# Reading a nanobody's interface with a monooxygenase

The target is a monooxygenase: MGKTFLYTEIQAAVPFDQFDWHQVNTALKTAPGLIRKTWLSGIGTHTIGGFYEFDSAENALAFAQGPFAEEARRAGAPATTRLFDGDIVKDASIDLNSPYYT

The starting nanobody, numbered sequentially along its chain, is: EVQLVESGGGLVQPGGSLRLSCAASGFTGSGYDMAWYRQAPGKGRELVAGIGFLGSTDYADSVKGRFTISRDNAKNTLYLQMNSLRPEDTAVYYCAAKVFYGGKGSGDYDYWGQGTLVTVSS

A model of the two together, with the target as the first chain:
């Protein structure tokens, strides 16, 4: 399975503007198969999240079940992950000017 | 080859401070968690503090509020700032790392440093 989107959300101890994302971004740049990420800040949910593009479902799942799951466990924080097929939605997404395709 | 090298240990009086460093090398494009463990004479190794690949931290109850773990991913270096040191903190401190990709997959830390001795004595 090719292009895969990963949605994450985790309950946060601080709002995003007090969160040190620089160190996290340095680490994320080494994650296998990660193409890009858009950070998400929950409205009214006290959550921080991400919308990730991975080169494969295997790499997206490995990230979700590995470092992300361990992060949630260490923080003791409720978290959500969902994987999405990025190839089947290509034409529909391009028609709405998605930046995730050519 | 993955290597972890601790430094910064030494003799300090109660109430004093030390900053430990762990230089990590040999990690190639992999995510990894890091931690400080310690082992006092006649005791097993115990977790002191951990820091996740994505930045979360955890601390043993005995060090909360006194010790701060941090990492500099650009320098591949782990730190432990130890304040308000007590004689009970006397131990050999070990740096450890757990990889998420290409490792053993057991959930335990895969790589360990040689240790640096911290002695807190009046």
């Amino acid at each position: 399975m090719g292009k895969t989107f990963l949605y994450t959300e985790i309950q946060a101890a601080v709002p995003f503007d007090q969160f040190d994302w620089h160190q996290v971004n340095t680490a994320l740049k080494t994650a296998p198969g990660l193409i890009r990420k858009t950070w998400l800040s929950g409205i009214g949910t006290h959550t921080i999240g991400g919308f990730y593009e991975f080169d494969s479902a295997e790499n997206a799942l490995a990230f979700a079940q590995g470092p992300f799951a361990e992060e949630a466990r260490r923080a003791g924080a409720p978290a959500t992950t969902r994987l999405f097929d990025g190839d089947i939605v290509k034409d529909a997404s391009i028609d709405l000017n998605s930046p995730y395709y050519t | 080859e993955v290597q972890l090298v601790e430094s910064g240990g030494g003799l300090v009086q109660p109430g004093g401070s030390l900053r430990l460093s762990c230089a990590a090398s040999g990690f190639t494009g992999s995510g990894y968690d890091m931690a400080w463990y310690r082992q006092a004479p006649g005791k097993g190794r115990e977790l002191v503090a951990g820091i996740g690949f994505l930045g979360s931290t955890d601390y043993a109850d005995s060090v909360k509020g006194r010790f701060t773990i941090s990492r500099d991913n650009a320098k591949n270096t782990l730190y432990l700032q130890m304040n308000s040191l007590r004689p009970e903190d006397t131990a050999v401190y070990y740096c450890a790392a757990k990889v998420f990709y290409g490792g053993k997959g057991s959930g335990d830390y895969d790589y360990w440093g040689q240790g640096t001795l911290v002695t807190v004595s009046s």

Every structure here, and every verdict on whether binding rises, falls or holds, is computed rather than measured.

## CDR2 and CDR3 against the target's helices

Binder G52, in CDR2, only grazes target E71 and R74. True or false: G52E changes binding very little? False; predicted binding deteriorates sharply, and the starting design remains the incumbent, the best so far. The variant cannot be placed reliably on the target, perhaps because glutamate brings bulk and negative charge too near E71.

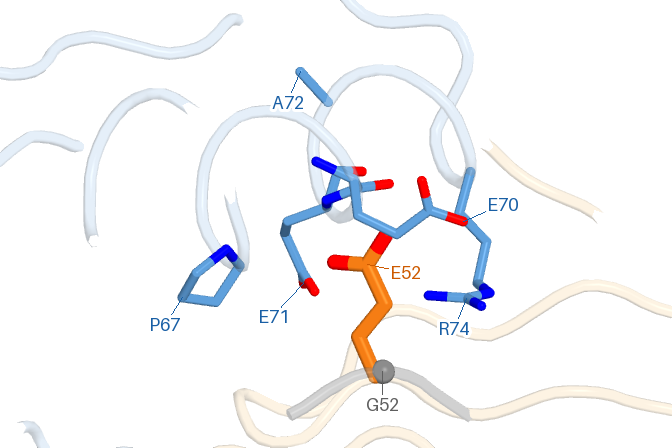
G52E laid onto the earlier pose, with the old residue gray, the new orange, and target P67, E70, E71, A72 and R74 blue. Throughout, dashed lines are the polar contacts of just the one model drawn; the text counts only contacts that most of the models share.

Binder G105, in CDR3, has no lasting contact with the target. How does binding shift, if at all, with G105P? Predicted binding hardly moves, so the incumbent stays. Proline finds no steady partner either.

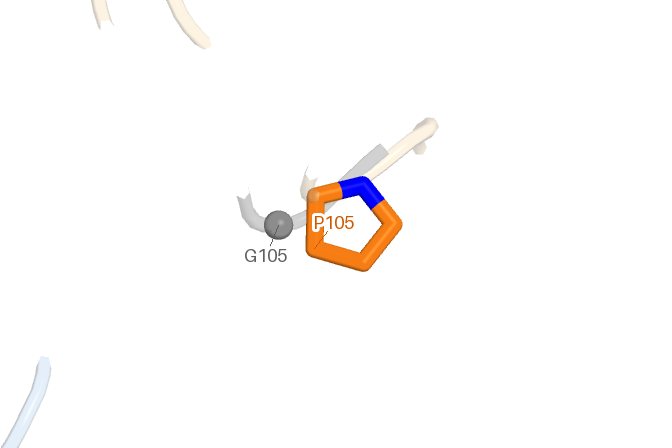
G105P, with no target residue near enough to draw.

Binder F100, also in CDR3, rests on target G66, P67 and E70. How would you characterise the impact of F100Y? The modelled bound state is essentially unaltered, and F100 stays. Tyrosine meets the same residues, its hydroxyl apparently adding little here.

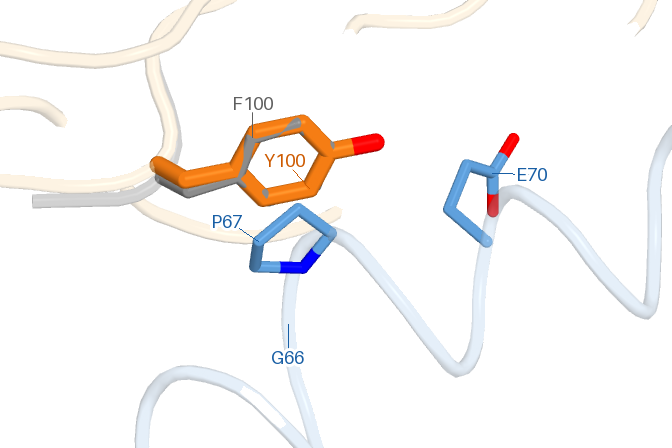
F100Y beside target G66, P67 and E70.

Binder L54, in CDR2, lies against target L28, F63, F68 and E71. True or false: L54M strengthens binding? True, predicted binding improves, and this design becomes the incumbent. Methionine touches target F19, V24 and E71 and forms a backbone hydrogen bond to E71, while binder F53 takes over L28 and F63. The longer, flexible side chain probably reaches further into this hydrophobic pocket.

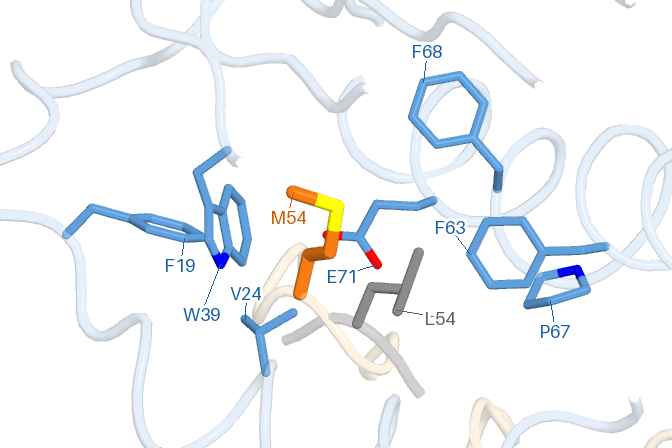
L54M among target F19, V24, W39, F63, F68 and E71.

## CDR1 and CDR3 around the pocket

Binder D33, in CDR1, forms a salt bridge with target R74 but sits near the like charges of E70 and E71. True or false: D33G makes little difference? True, by prediction, and D33 is retained. Glycine keeps no steady contact, so the lost attraction and the relieved repulsion may cancel.

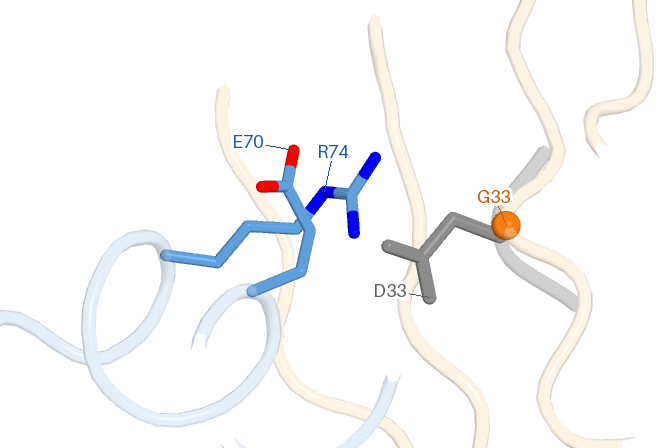
D33G beside target E70 and R74.

Binder G31, in CDR1, just brushes target P67. Can you tell how binding shifts, if at all, with G31I? It is predicted to shift upward, and the mutation is carried forward. Isoleucine has no steady partner, and binder S56 loses a hydrogen bond to the backbone of target E71, so the contacts do not explain the gain.

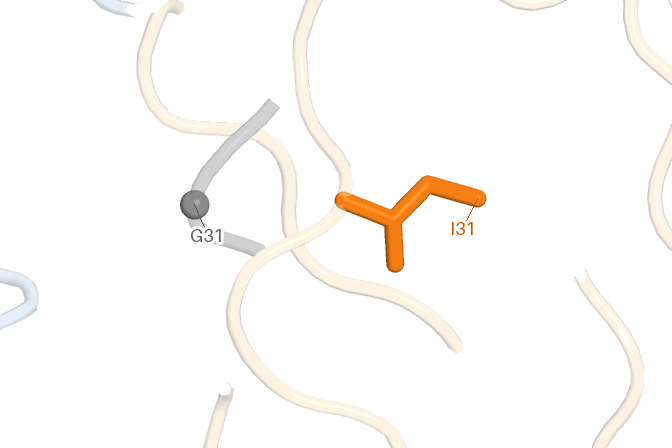
G31I, with the old binder laid onto the new pose and no target residue near enough to draw.

Binder G105 still lacks a steady contact. What does G105P do to the bound state with L54M/G31I in place? The modelled complex is stabilised, giving a new incumbent. Proline now sits against target A62 and G66. Binder S30 meets target A31, binder Y32 meets G66, and binder K98 forms a salt bridge with target E70. The intervening mutations may have shifted the pose enough to bring proline within reach.

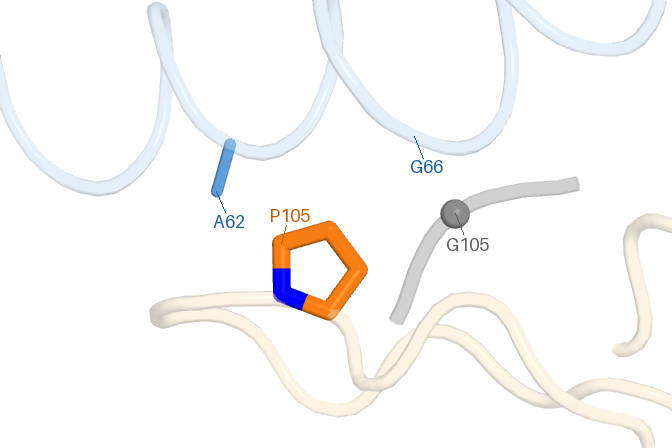
G105P beside target A62 and G66, with the old binder laid onto the new pose.

Binder G29, in CDR1, skims target T30. True or false: G29Q strengthens binding? False; predicted binding weakens, and G29 stays. Glutamine also only skims T30. Binder S30 gains hydrogen bonds but stops nestling against target A31, and the new contacts of binder Y32 and K98 disappear. Glycine may permit a loop shape that suits its neighbours.

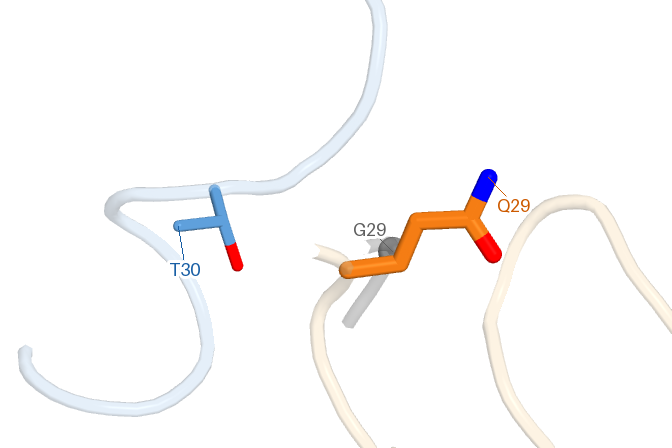
G29Q beside target T30.

## The hydrophobic pocket and its surroundings

Binder M54 contacts target F19, V24 and E71. True or false: compared with the incumbent, M54H changes binding very little? False; computed binding deteriorates greatly. Histidine keeps V24 and E71, including the backbone hydrogen bond, but misses F19. Its polar ring probably suits this greasy pocket poorly.

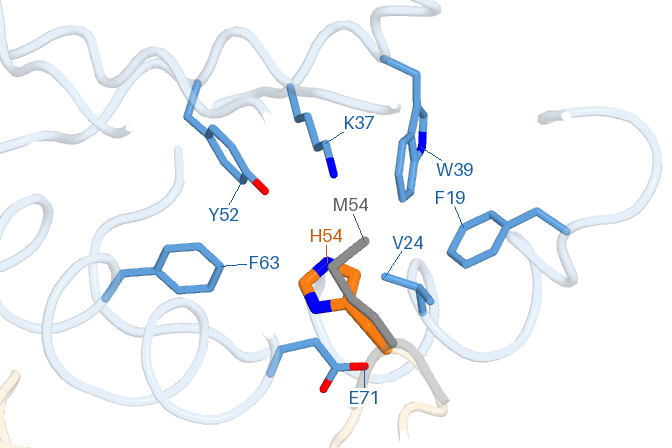
M54H among target F19, V24, K37, W39, Y52, F63 and E71.

The incumbent therefore keeps M54 against target F19, V24 and E71. Does binding shift with M54N, and if so, which way? It shifts far downward in the prediction, and methionine stays. Asparagine likewise holds V24 and E71 and loses F19. A short amide probably underfills the pocket and is costly to bury.

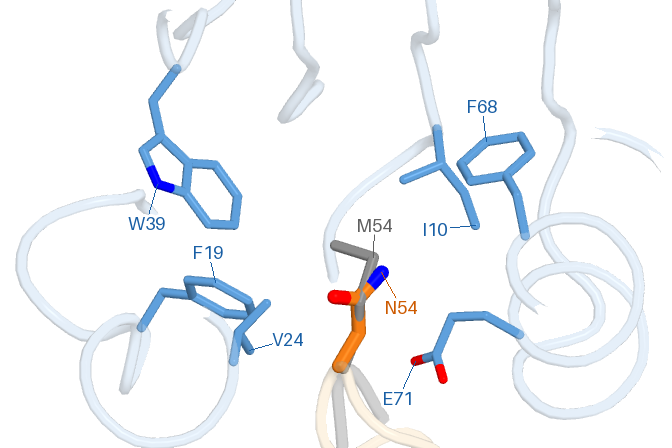
M54N among target I10, F19, V24, W39, F68 and E71.

Binder F100 by now lies across target A31, P32, A62, F63 and P67. How would you describe the effect of F100V? The modelled bound state is destabilised, so the incumbent stands. Valine retains only P67, although binder I31 picks up target A31, F63 and P67. A small branched side chain seems unable to cover this patch as a ring does.

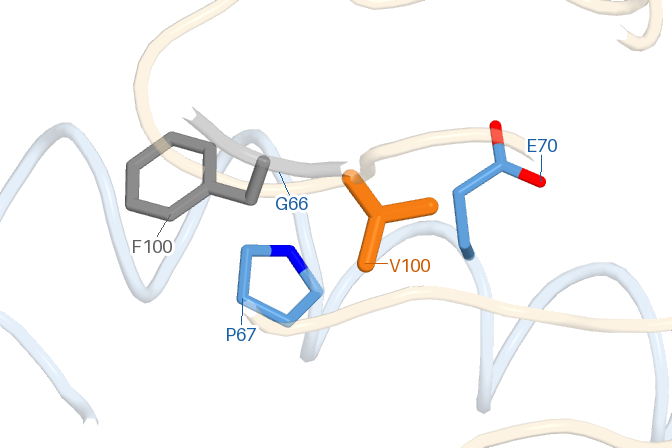
F100V beside target G66, P67 and E70, with the old binder laid onto the new pose.

Binder S56, in CDR2, hydrogen-bonds to target E71 through both backbone and side chain, and touches R74 and A75. True or false: S56R strengthens binding? False; predicted binding gets much weaker, and serine is kept. Arginine touches the same residues but exchanges those hydrogen bonds for a salt bridge with E71, while binder S30 and N73 lose contacts. Charge pairing apparently cannot replace serine's close fit.

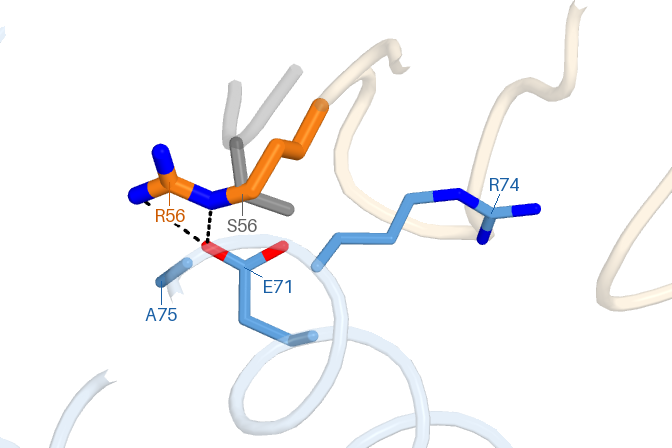
S56R beside target E71, R74 and A75.

Binder F100 still spans target A31, P32, A62, F63 and P67. True or false: in this setting, F100Y changes binding very little? False; predicted binding improves, and this design takes over. Tyrosine keeps all those partners but A31. Binder F53 regains target A27, and binder S30 trades its contacts with A27 and A31 for a hydrogen bond to target T30. The ring's changed surroundings may be why the mutation now helps, though no hydrogen bond from its hydroxyl to the target appears.

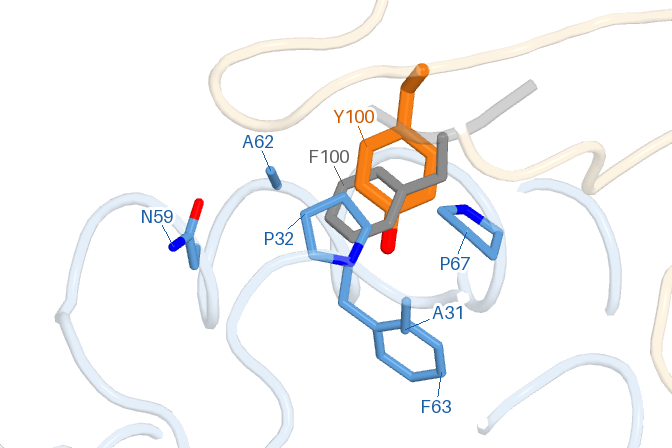
F100Y among target A31, P32, N59, A62, F63 and P67.

Binder K104, in CDR3, makes only glancing contact with target A62 and Q65. What shift, if any, would you expect from K104S? Computed binding shifts downward, so lysine remains. Serine has no steady contact, and binder Y32 comes off target G66. These small changes leave the cause unclear.

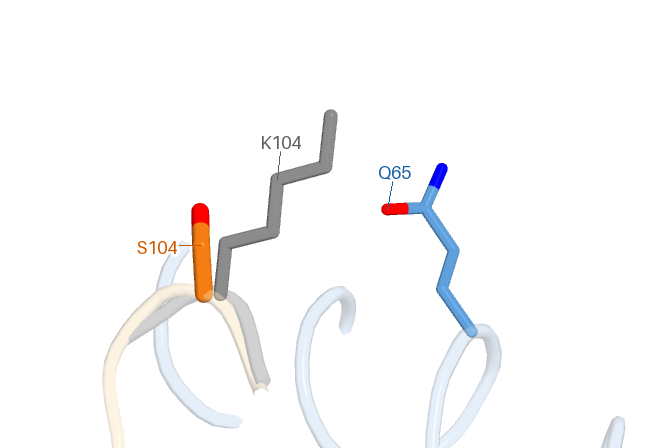
K104S beside target Q65.

Binder M54 continues to touch target F19, V24 and E71. How would you characterise the impact of M54F? The bound state is predicted to be stabilised, making this design the incumbent. Phenylalanine preserves those contacts and the backbone hydrogen bond, and adds target W39, F63 and F68. A large nonpolar ring probably fills this aromatic pocket more completely.

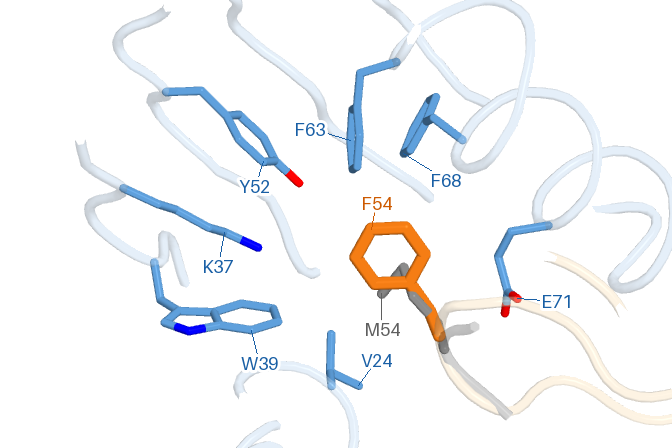
M54F among target V24, K37, W39, Y52, F63, F68 and E71.

## The target surface around A27 and T30

Binder F53, in CDR2, leans on target A27, L28, F63 and P67, with a backbone hydrogen bond to E71. True or false: F53W strengthens binding? False; modelled binding weakens, and F53 stays. Tryptophan adds target A31 but loses the hydrogen bond, and binder K98 no longer presses against target E70. The larger ring may nudge the backbone out of position.

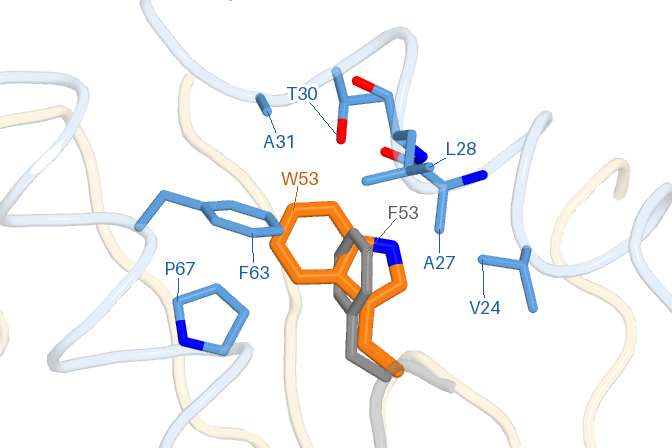
F53W among target V24, A27, L28, T30, A31, F63 and P67.

Binder G29 still scarcely reaches target T30. True or false: G29R leaves binding much as it is? False; predicted binding deteriorates, and the incumbent holds. Arginine finds no steady partner, and binder S30 stops resting on T30, though binder D33 gains contact with target E70. As with glutamine, a side chain here may disturb the loop.

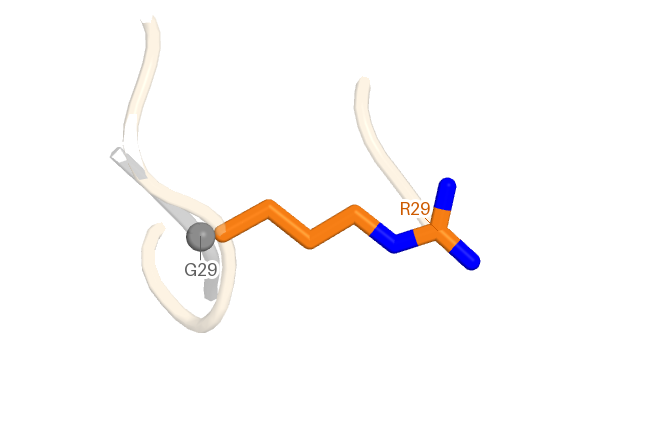
G29R, with no target residue near enough to draw.

## The interface as a whole

The best design overall carries G31I/L54F/F100Y/G105P and is predicted to bind far better than the start, with a confidently modelled interface. Its sequence is: EVQLVESGGGLVQPGGSLRLSCAASGFTGSIYDMAWYRQAPGKGRELVAGIGFFGSTDYADSVKGRFTISRDNAKNTLYLQMNSLRPEDTAVYYCAAKVYYGGKPSGDYDYWGQGTLVTVSS

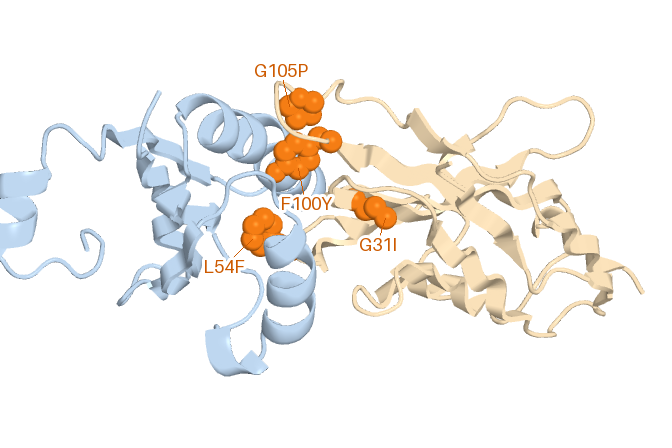
The whole complex, with the target pale blue, the binder pale orange and the side chains that differ from the start as orange spheres.

The predictions favor an aromatic core in CDR2. Binder F54 occupies the pocket formed by target F19, V24, W39, F63 and F68, where phenylalanine outranks methionine and methionine outranks leucine. Beside it, binder F53 covers target A27, L28, F63 and P67. Both residues make backbone hydrogen bonds to target E71, which the binder's small, polar S56 also holds.

In CDR3, they favor a ring at binder position 100, preferably tyrosine, over target P32, A62 and P67, and proline at binder position 105 against target A62 and G66. The gains from tyrosine and proline appear only in designs already carrying other mutations. Isoleucine is favored at binder position 31 without an evident contact to explain it.

Around this core, binder D33 and D58 pair with target R74, binder K98 pairs with target E70, and the binder's framework residue N73 hydrogen-bonds to target Q23. Of these, only D33 is varied, and it seems dispensable in that design.

The predictions argue most strongly against glutamate at binder position 52, polar side chains at 54 and arginine at 56. They also favor keeping G29 and K104, and avoiding tryptophan at 53 and valine at 100.